Researcher: The target is an ArsR family transcriptional regulator from Candidatus Lokiarchaeota archaeon, and the binder is a nanobody. Residues are numbered sequentially along each chain shown.
Target sequence: MQTSRKLARLFSALSDETRIQILKLLDDGELTVNDIRDVIGTSLPAISYQLRILSSADLVKYDKRGRKKFFRISDAHVKKILNQGLIHVGEELMDDDSELEIVA
Starting nanobody, the first incumbent: EVQLVESGGGVVQPGGSLRLSCAASGSVSSIHIMAWYRQAPGKQRELVALITRKGWIMSADSVKGRFTISRVNAKDTVYLQMNSLRPEDTALYYCYMIIAEDDDTETYWGQGTLVTVSS

In silico complex, binder last:
Amino acid sequence: MQTSRKLARLFSALSDETRIQILKLLDDGELTVNDIRDVIGTSLPAISYQLRILSSADLVKYDKRGRKKFFRISDAHVKKILNQGLIHVGEELMDDDSELEIVA
Amino acid sequence: EVQLVESGGGVVQPGGSLRLSCAASGSVSSIHIMAWYRQAPGKQRELVALITRKGWIMSADSVKGRFTISRVNAKDTVYLQMNSLRPEDTALYYCYMIIAEDDDTETYWGQGTLVTVSS
């Protein structure tokens, strides 16, 4: 029961294109808020807001080094959830019309 | 100090192809993100495509299916293969990298290479 609520919160936090893009950027390394803002191309407050939502769901963590916060994916389970979801939507798209190679 | 060295820009007719390359010079330990941005006259700089160390790619909708980004980690080099070029692809193209250094990240920009698509 409590587990179902926690899991629902986790998937709710994943239900956003910008937050998925942030997790993709963090998959193989940590980045600062400024790094993420520069890549995504939106405002610093907008990126900070998205990171707070991800952090509240324990999808990302950070540590401070001087005046900078370095964000990372919380653990390997989060990476696996993200990757399985990406495989599923790619597999579903391939099954829909034709056999297409996905150019990564 | 790290410098990004771009090449491959030029003048090409519509429908043509160009391949941009950019190499990081200096002693670098790990390049997190490699990317290409472009800026047309009177417009804001925009992301064209990026590629992470593990090969994850994000690209602008306007170039999907026409441009392919790739990287060779052993050479600290990123490429942009641009096919089916259109006049609206005319811009100054910039190499961009995020490099992990010890306990920090540093960002670097190239000087830009000009791509002109006209008949």
């Amino acid at each position: 029961m409590q587990t179902s609520r926690k899991l629902a919160r986790l998937f709710s936090a994943l239900s956003d294109e910008t937050r998925i893009q942030i997790l993709k950027l963090l998959d193989d390394g940590e980045l600062t808020v400024n790094d993420i803002r520069d890549v995504i191309g939106t405002s610093l407050p907008a990126i900070s807001y998205q990171l707070r939502i991800l952090s509240s769901a324990d999808l990302v963590k950070y540590d401070k080094r001087g005046r900078k916060k370095f964000f990372r994916i919380s653990d390997a389970h989060v990476k696996k959830i993200l990757n399985q979801g990406l495989i599923h939507v790619g597999e579903e798209l391939m099954d829909d019309d034709s056999e297409l190679e996905i150019v990564a | 100090e790290v410098q990004l060295v771009e090449s491959g820009g030029g003048v090409v007719q519509p429908g043509g192809s160009l391949r941009l390359s950019c190499a990081a010079s200096g002693s670098v330990s790990s390049i997190h993100i490699m990317a290409w941005y472009r800026q047309a006259p009177g417009k804001q700089r925009e992301l064209v495509a990026l590629i992470t160390r593990k090969g994850w790619i994000m690209s602008a909708d306007s170039v999907k299916g026409r441009f392919t980004i790739s990287r060779v980690n052993a050479k600290d080099t990123v490429y942009l293969q641009m096919n089916s070029l259109r006049p609206e692809d005319t811009a100054l193209y910039y190499c961009y990298m995020i490099i992990a250094e010890d306990d920090d990240t540093e960002t670097y920009w190239g000087q830009g290479t000009l791509v002109t698509v006209s008949s």

Modeller: Structures and outcomes alike are computed: a score on a predicted interface, not a laboratory assay, decides whether a mutant counts as better or worse.

Researcher: Should I expect Arg53→Thr/Tyr96→Phe/Asp104→Val/Thr107→Leu to boost binding?

Modeller: No, expect a decline. In CDR2, Thr53 keeps the backbone hydrogen bond to target Asp28 and adds a side-chain one. In CDR3, Phe96 packs on Val39, and residue 107 makes only slight contact either way. Asp104, though, has a salt bridge with target Lys68 and also touches Phe70; Val104 holds neither. Losing that charge pair may be the cost, but four swaps came together and the pose shifts. The incumbent stays.

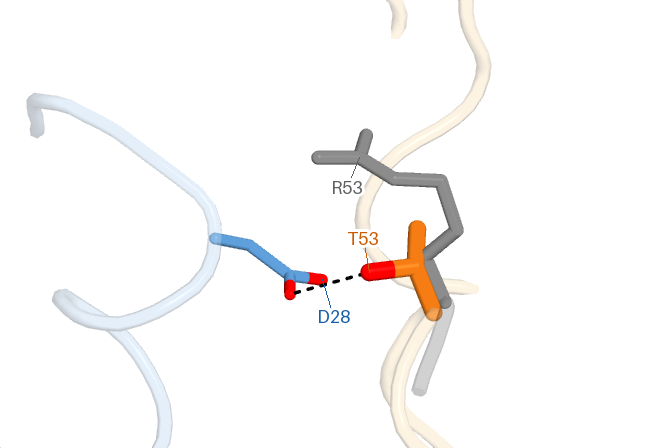
Arg53→Thr near target Asp28, with the old side chain gray, the new one orange and the target blue; the old binder is laid onto the new pose. These views use one predicted model apiece and draw its polar contacts as dashes; the text goes by what most predictions agree on, which may be fewer bonds.

Researcher: Does Ile98→Tyr/Thr105→Asn make this binder a better binder?

Modeller: No, a worse one is predicted. Both residues are in CDR3. Ile98 rests on target Leu31 and Asp35; Tyr98 keeps both contacts and adds a hydrogen bond to Asp35. Thr105 hydrogen-bonds Asp35 and touches Phe70; Asn105 keeps Phe70 but bonds the backbone of Glu30 instead. On paper that is a fair trade, so the contacts don't explain the drop. The incumbent stays.

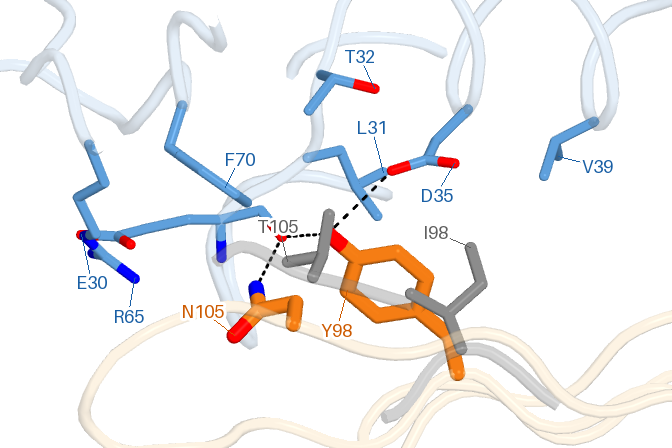
Ile98→Tyr and Thr105→Asn, with target Glu30, Leu31, Asp35 and Phe70 among the residues drawn.

Researcher: Is the interaction with the target likely to be reinforced by Thr105→Glu?

Modeller: No, likely undermined. This swap stands alone, so the result belongs to it. Thr105 gives up its hydrogen bond to target Asp35, and Glu105 sets a negative charge close to that negative residue, though it still touches Phe70. Repulsion between like charges is the probable reason. A new hydrogen bond from His32 to Asp28 doesn't compensate. The incumbent stays.

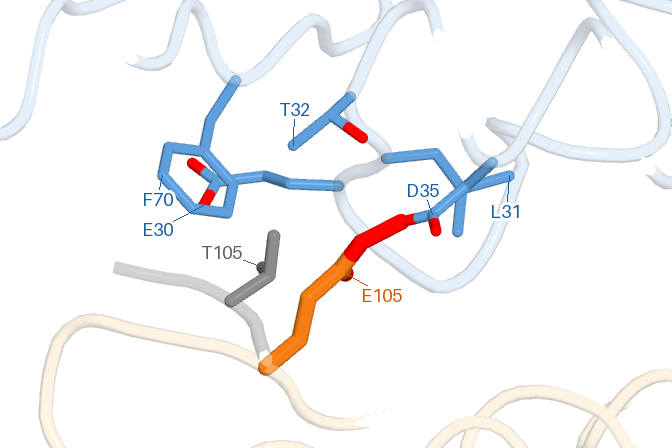
Thr105→Glu, with target Asp35 and Phe70 among the residues drawn.

Researcher: What happens to binding in the Lys54→Arg/Asp104→His variant?

Modeller: It likely goes down. Arg54, in CDR2, looks well placed: it forms a salt bridge with target Asp27, hydrogen-bonds Asn83 and packs against Leu93. In CDR3, His104 still touches Phe70 but loses the salt bridge Asp104 has with Lys68. That loss may outweigh the gains at 54, though the pair can't be separated here. The incumbent stays.

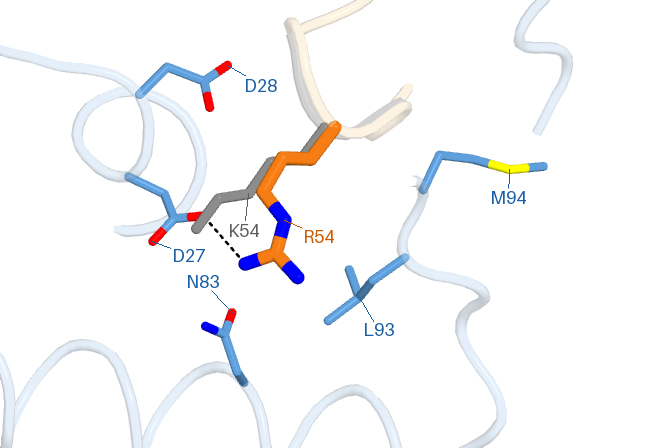
Lys54→Arg near target Asp27, Asp28, Asn83, Leu93 and Met94, with the old binder laid onto the new pose.

Researcher: Should I expect Ile98→Ser/Thr105→Arg to boost binding?

Modeller: No, expect a large decline. Arg105 gains salt bridges with target Asp35 and Asp38, which sounds attractive. Ser98, however, has no steady contact, where Ile98 packs against Leu31 and Asp35. Losing that greasy side chain may matter more than the added charge pairs, but the pose also shifts and neither swap is isolated. The incumbent stays.

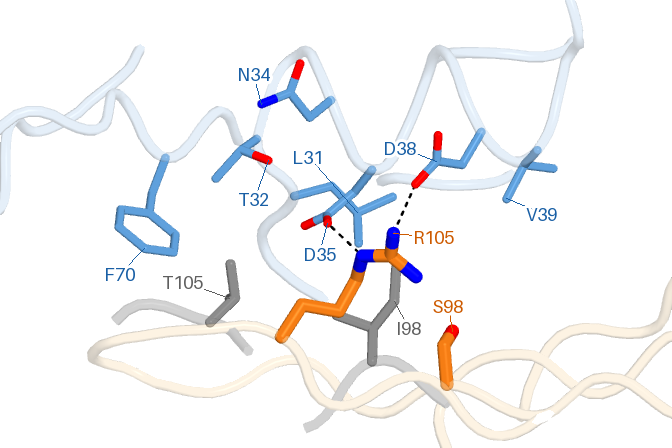
Ile98→Ser and Thr105→Arg, with target Leu31, Asp35 and Asp38 among the residues drawn.

Researcher: Does His32→Arg make this binder a better binder?

Modeller: Yes, the prediction says it does. His32, in CDR1, hydrogen-bonds the backbone of target Leu25 and packs on Gly29 and Leu31. Arg32 drops that hydrogen bond, keeps the packing and extends it to Asp28. A positive side chain beside a negative residue plausibly accounts for the gain. Arg32 is carried forward in the new incumbent.

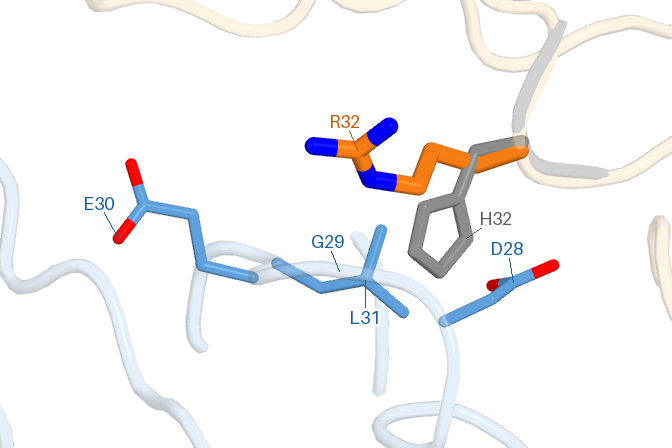
His32→Arg near target Asp28, Gly29, Glu30 and Leu31, with the old binder laid onto the new pose.

Researcher: Is the interaction with the target likely to be reinforced by Met58→Ile/Glu101→Lys?

Modeller: Yes, likely reinforced. In CDR2, Met58 packs on target Gln21 and Val39; Ile58 keeps Gln21 and exchanges Val39 for Leu25, an apolar match. Residue 101, in CDR3, has no steady contact before or after. Nearby, Trp56 turns from Gln21 and Leu25 toward Asp27, which it hydrogen-bonds, and Asn83. Which swap deserves the credit is unresolved. Both join the incumbent.

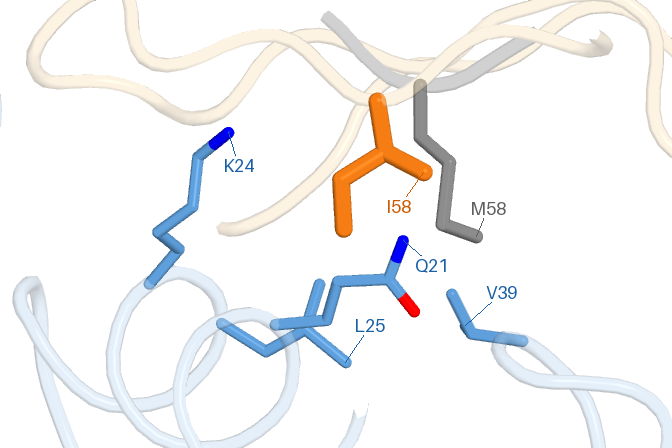
Met58→Ile near target Gln21, Lys24, Leu25 and Val39.

Researcher: What happens to binding in the Thr52→Tyr variant?

Modeller: It likely goes down, and by a lot. Thr52 is a small CDR2 residue that hydrogen-bonds target Asp28. With Tyr52 the model can't settle on a reliable placement, so there are no new contacts to read. Tyr is much larger, and its bulk may not fit here, but that is only an inference. The incumbent stays.

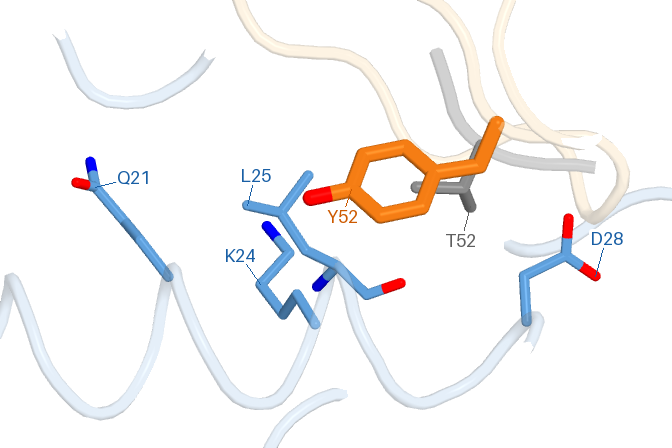
Thr52→Tyr near target Gln21, Lys24, Leu25 and Asp28.

Researcher: Should I expect Ser30→Thr/Ala100→Glu/Glu106→Ala/Thr107→Ser to boost binding?

Modeller: Yes, a boost is likely. Yet none of the four, one in CDR1 and three in CDR3, has a steady target contact before or after; Thr107 merely grazes Asp35. What changes is Arg32, which now forms a salt bridge with target Asp28, hydrogen-bonds the backbone of Gly29 and regains Leu31. The contacts don't show how these swaps bring that about, or which one matters. All four join the incumbent.

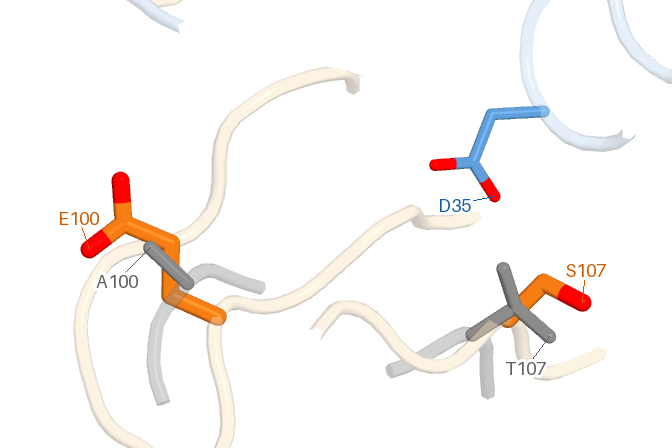
Ala100→Glu and Thr107→Ser, with target Asp35 drawn.

Researcher: Does Gly55→Ser/Ile57→Leu/Ile98→Phe/Thr105→Ile make this binder a better binder?

Modeller: No, a worse one is predicted. In CDR2, Ser55 gains a hydrogen bond to the backbone of target Met94, and Leu57 keeps the backbone hydrogen bonds to Lys24 and Glu91. In CDR3, Phe98 holds Asp35 and adds Leu31. Ile105, by contrast, loses Thr105's hydrogen bond to Asp35, since its side chain is apolar. Arg32 also loses its salt bridge with Asp28. Those losses may explain the drop, but no single swap can be blamed. The incumbent stays.

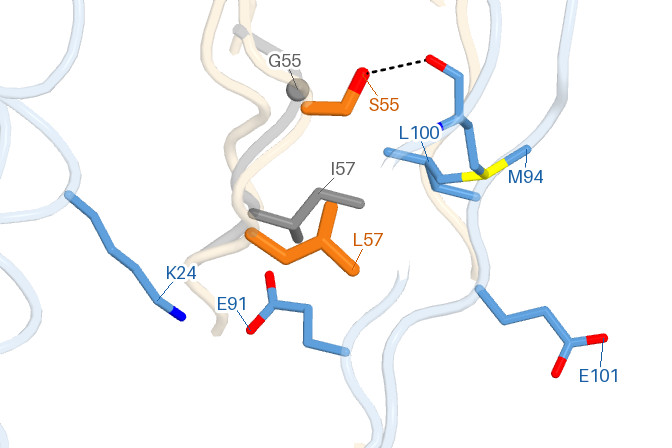
Gly55→Ser and Ile57→Leu, with target Lys24, Glu91 and Met94 among the residues drawn.

Researcher: Is the interaction with the target likely to be reinforced by Arg32→Glu?

Modeller: No, likely undermined. In the incumbent, Arg32 has its salt bridge with target Asp28, hydrogen bonds to the backbones of Gly29 and Glu30, and packing on Gly29 and Leu31. Glu32 retains only Leu31. Reversing the charge beside an acidic residue is the likely cause, and here the swap is alone. The incumbent stays.

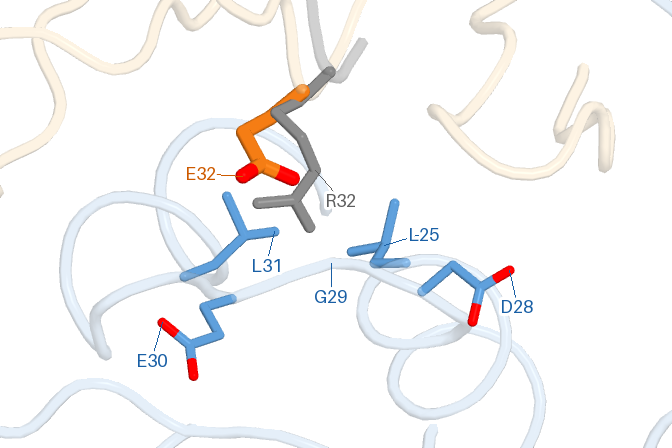
Arg32→Glu near target Leu25, Asp28, Gly29, Glu30 and Leu31.

Researcher: What happens to binding in the Lys54→Ser/Trp56→Phe/Asp102→Gly/Ala106→Tyr variant?

Modeller: It likely goes down. In CDR2, Ser54 still bonds Asp28 but loses Lys54's salt bridge with target Asp27 and its packing on Leu93. Trp56 hydrogen-bonds Asp27 and spreads over Lys24, Asn83, Leu86, Glu91 and Leu93; Phe56 keeps only Lys24. The CDR3 residues 102 and 106 have no steady contact either way. Lost charge and lost aromatic surface both fit, but this mutant can't rank them. The incumbent stays.

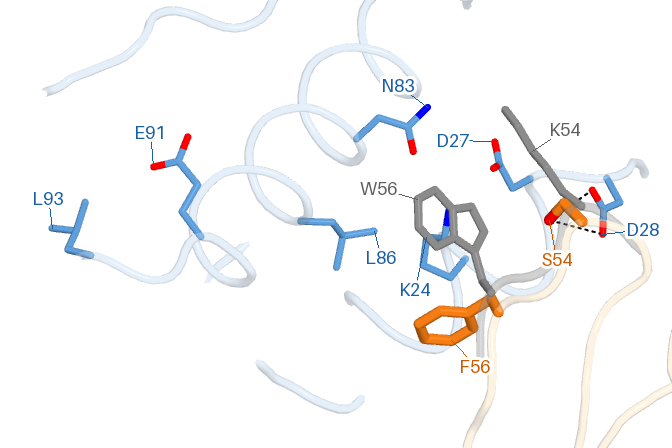
Lys54→Ser and Trp56→Phe, with target Lys24, Asp27, Asn83 and Leu93 among the residues drawn.

Researcher: Should I expect Arg32→Glu/Thr52→Asn/Gly55→Ala/Ile57→Tyr to boost binding?

Modeller: No, expect a large decline. The model finds no dependable placement for this mutant, so its contacts can't be compared. Arg32→Glu is already predicted to hurt alone, and probably contributes through its reversed charge. How much the three CDR2 swaps add is unknown. The incumbent stays.

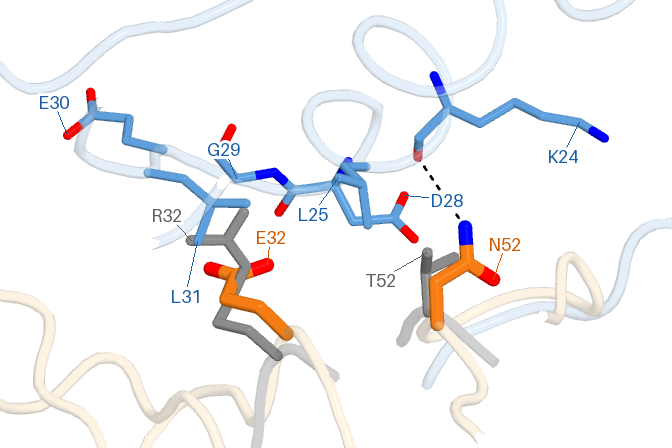
Arg32→Glu and Thr52→Asn, with target Leu25, Asp28 and Gly29 among the residues drawn.

Researcher: Does Trp56→Phe make this binder a better binder?

Modeller: No, a worse one is predicted, this time with the swap isolated. Phe56 packs on target Gln21 and Lys24, but gives up the hydrogen bond to Asp27 and the contacts with Asn83, Leu86, Glu91 and Leu93. Phe is smaller and has no polar group to replace that bond, which likely explains the loss. Arg53 gains a salt bridge with Asp28, evidently too little to compensate. The incumbent stays.

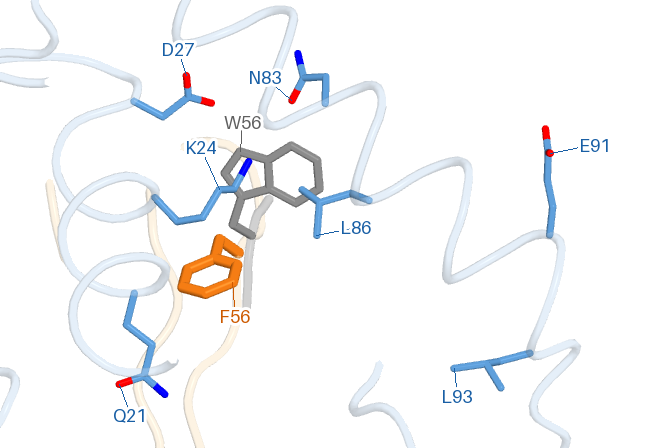
Trp56→Phe, with target Gln21, Lys24, Asp27, Asn83 and Leu93 among the residues drawn.

Researcher: Is the interaction with the target likely to be reinforced by Leu50→Phe?

Modeller: No, likely undermined. Leu50, in CDR2, packs on target Leu25; Phe50 does too, and adds Val39. But Thr52 and Ile58 both lose their hold on Leu25, and Arg71 leaves Met94. The larger ring may be crowding its neighbours. The incumbent stays.

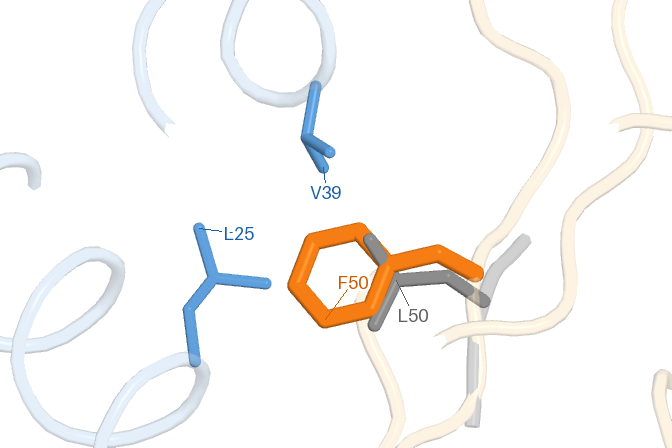
Leu50→Phe near target Leu25 and Val39.

Researcher: What happens to binding in the Ile33→Met/Ile51→Glu/Trp56→Pro/Ile57→Leu variant?

Modeller: It likely goes down, and by a lot. Met33, in CDR1, keeps target Leu25 and adds Leu31. The CDR2 swaps fare worse: Glu51 loses Ile51's packing on Met94, Pro56 loses every steady contact Trp56 had, and Leu57 packs on Lys24 but loses the backbone hydrogen bonds to Lys24 and Glu91. Losing the broad Trp side chain probably weighs heavily, though the shares can't be divided. The incumbent stays.

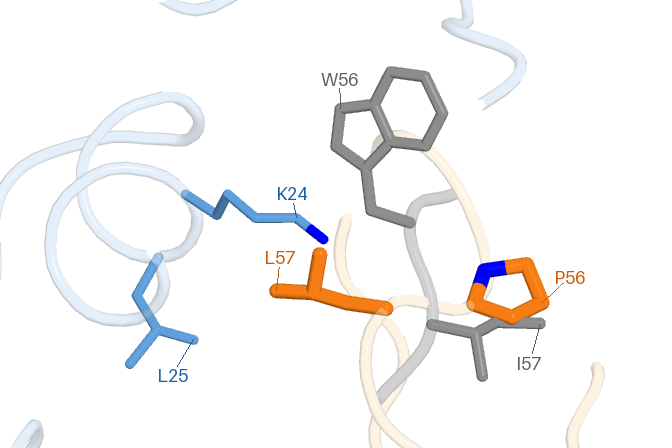
Trp56→Pro and Ile57→Leu near target Lys24 and Leu25, with the old binder laid onto the new pose.

Researcher: Should I expect Arg32→Gly/Lys54→Leu/Ile58→Tyr/Asp104→Leu to boost binding?

Modeller: No, expect a large decline. Again no trustworthy placement emerges. In the incumbent, Arg32, Lys54 and Asp104 form salt bridges with target Asp28, Asp27 and Lys68, and their replacements carry no charge to do so. That likely contributes, alongside an unknown effect from Tyr58, which replaces an Ile packed on Gln21, Lys24 and Leu25. The incumbent stays.

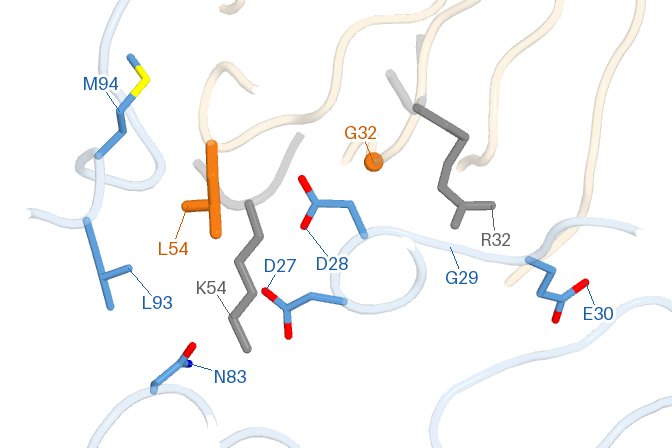
Arg32→Gly and Lys54→Leu, with target Asp27, Asp28, Gly29 and Leu93 among the residues drawn.

Researcher: Which design stands as the overall best, and what does it carry?

Modeller: The incumbent with His32→Arg, Met58→Ile/Glu101→Lys and Ser30→Thr/Ala100→Glu/Glu106→Ala/Thr107→Ser. It is predicted to be far better than the start.
Final sequence: EVQLVESGGGVVQPGGSLRLSCAASGSVSTIRIMAWYRQAPGKQRELVALITRKGWIISADSVKGRFTISRVNAKDTVYLQMNSLRPEDTALYYCYMIIEKDDDTASYWGQGTLVTVSS

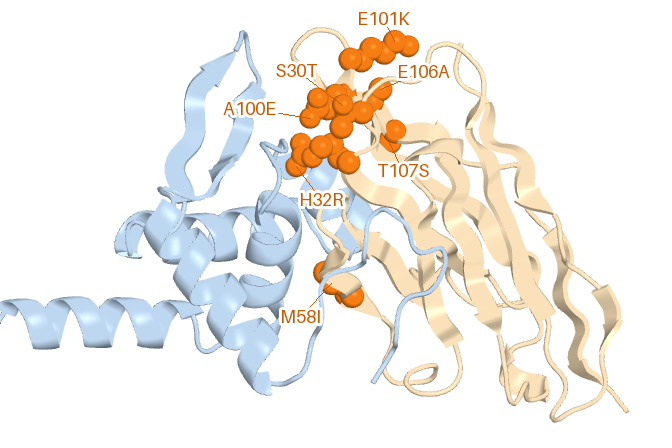
The whole final complex, target pale blue and binder pale orange, with side chains that differ from the start as orange spheres.

Researcher: So what does this target want from a binder?

Modeller: The predictions favor positive charge facing the target's acidic Asp27 and Asp28. Arg32 is the clearest case: it improves on His, and Glu alone is worse. Lys54 fits the same pattern, but its replacements were only tried in company.

Position 56 favors Trp, broad and able to hydrogen-bond Asp27; even Phe alone is worse. Around target Leu25, the predictions favor Leu50 over Phe, a small Thr at 52 over Tyr, and apolar Ile58, though Ile58 arrived together with Lys101.

In CDR3, an acid at 104 suits target Lys68: Val, His and Leu all appear in worse mutants, always with other swaps. Thr105 suits Asp35, and Glu there is worse on its own. Keeping Ile98 is the safer choice, though its replacements were never isolated.

What to avoid, then, is negative charge facing Asp28 or Asp35, and extra bulk at 50 or 52. A richer set of contacts isn't enough by itself either: Tyr98 with Asn105 looks good on paper and is still predicted to be worse.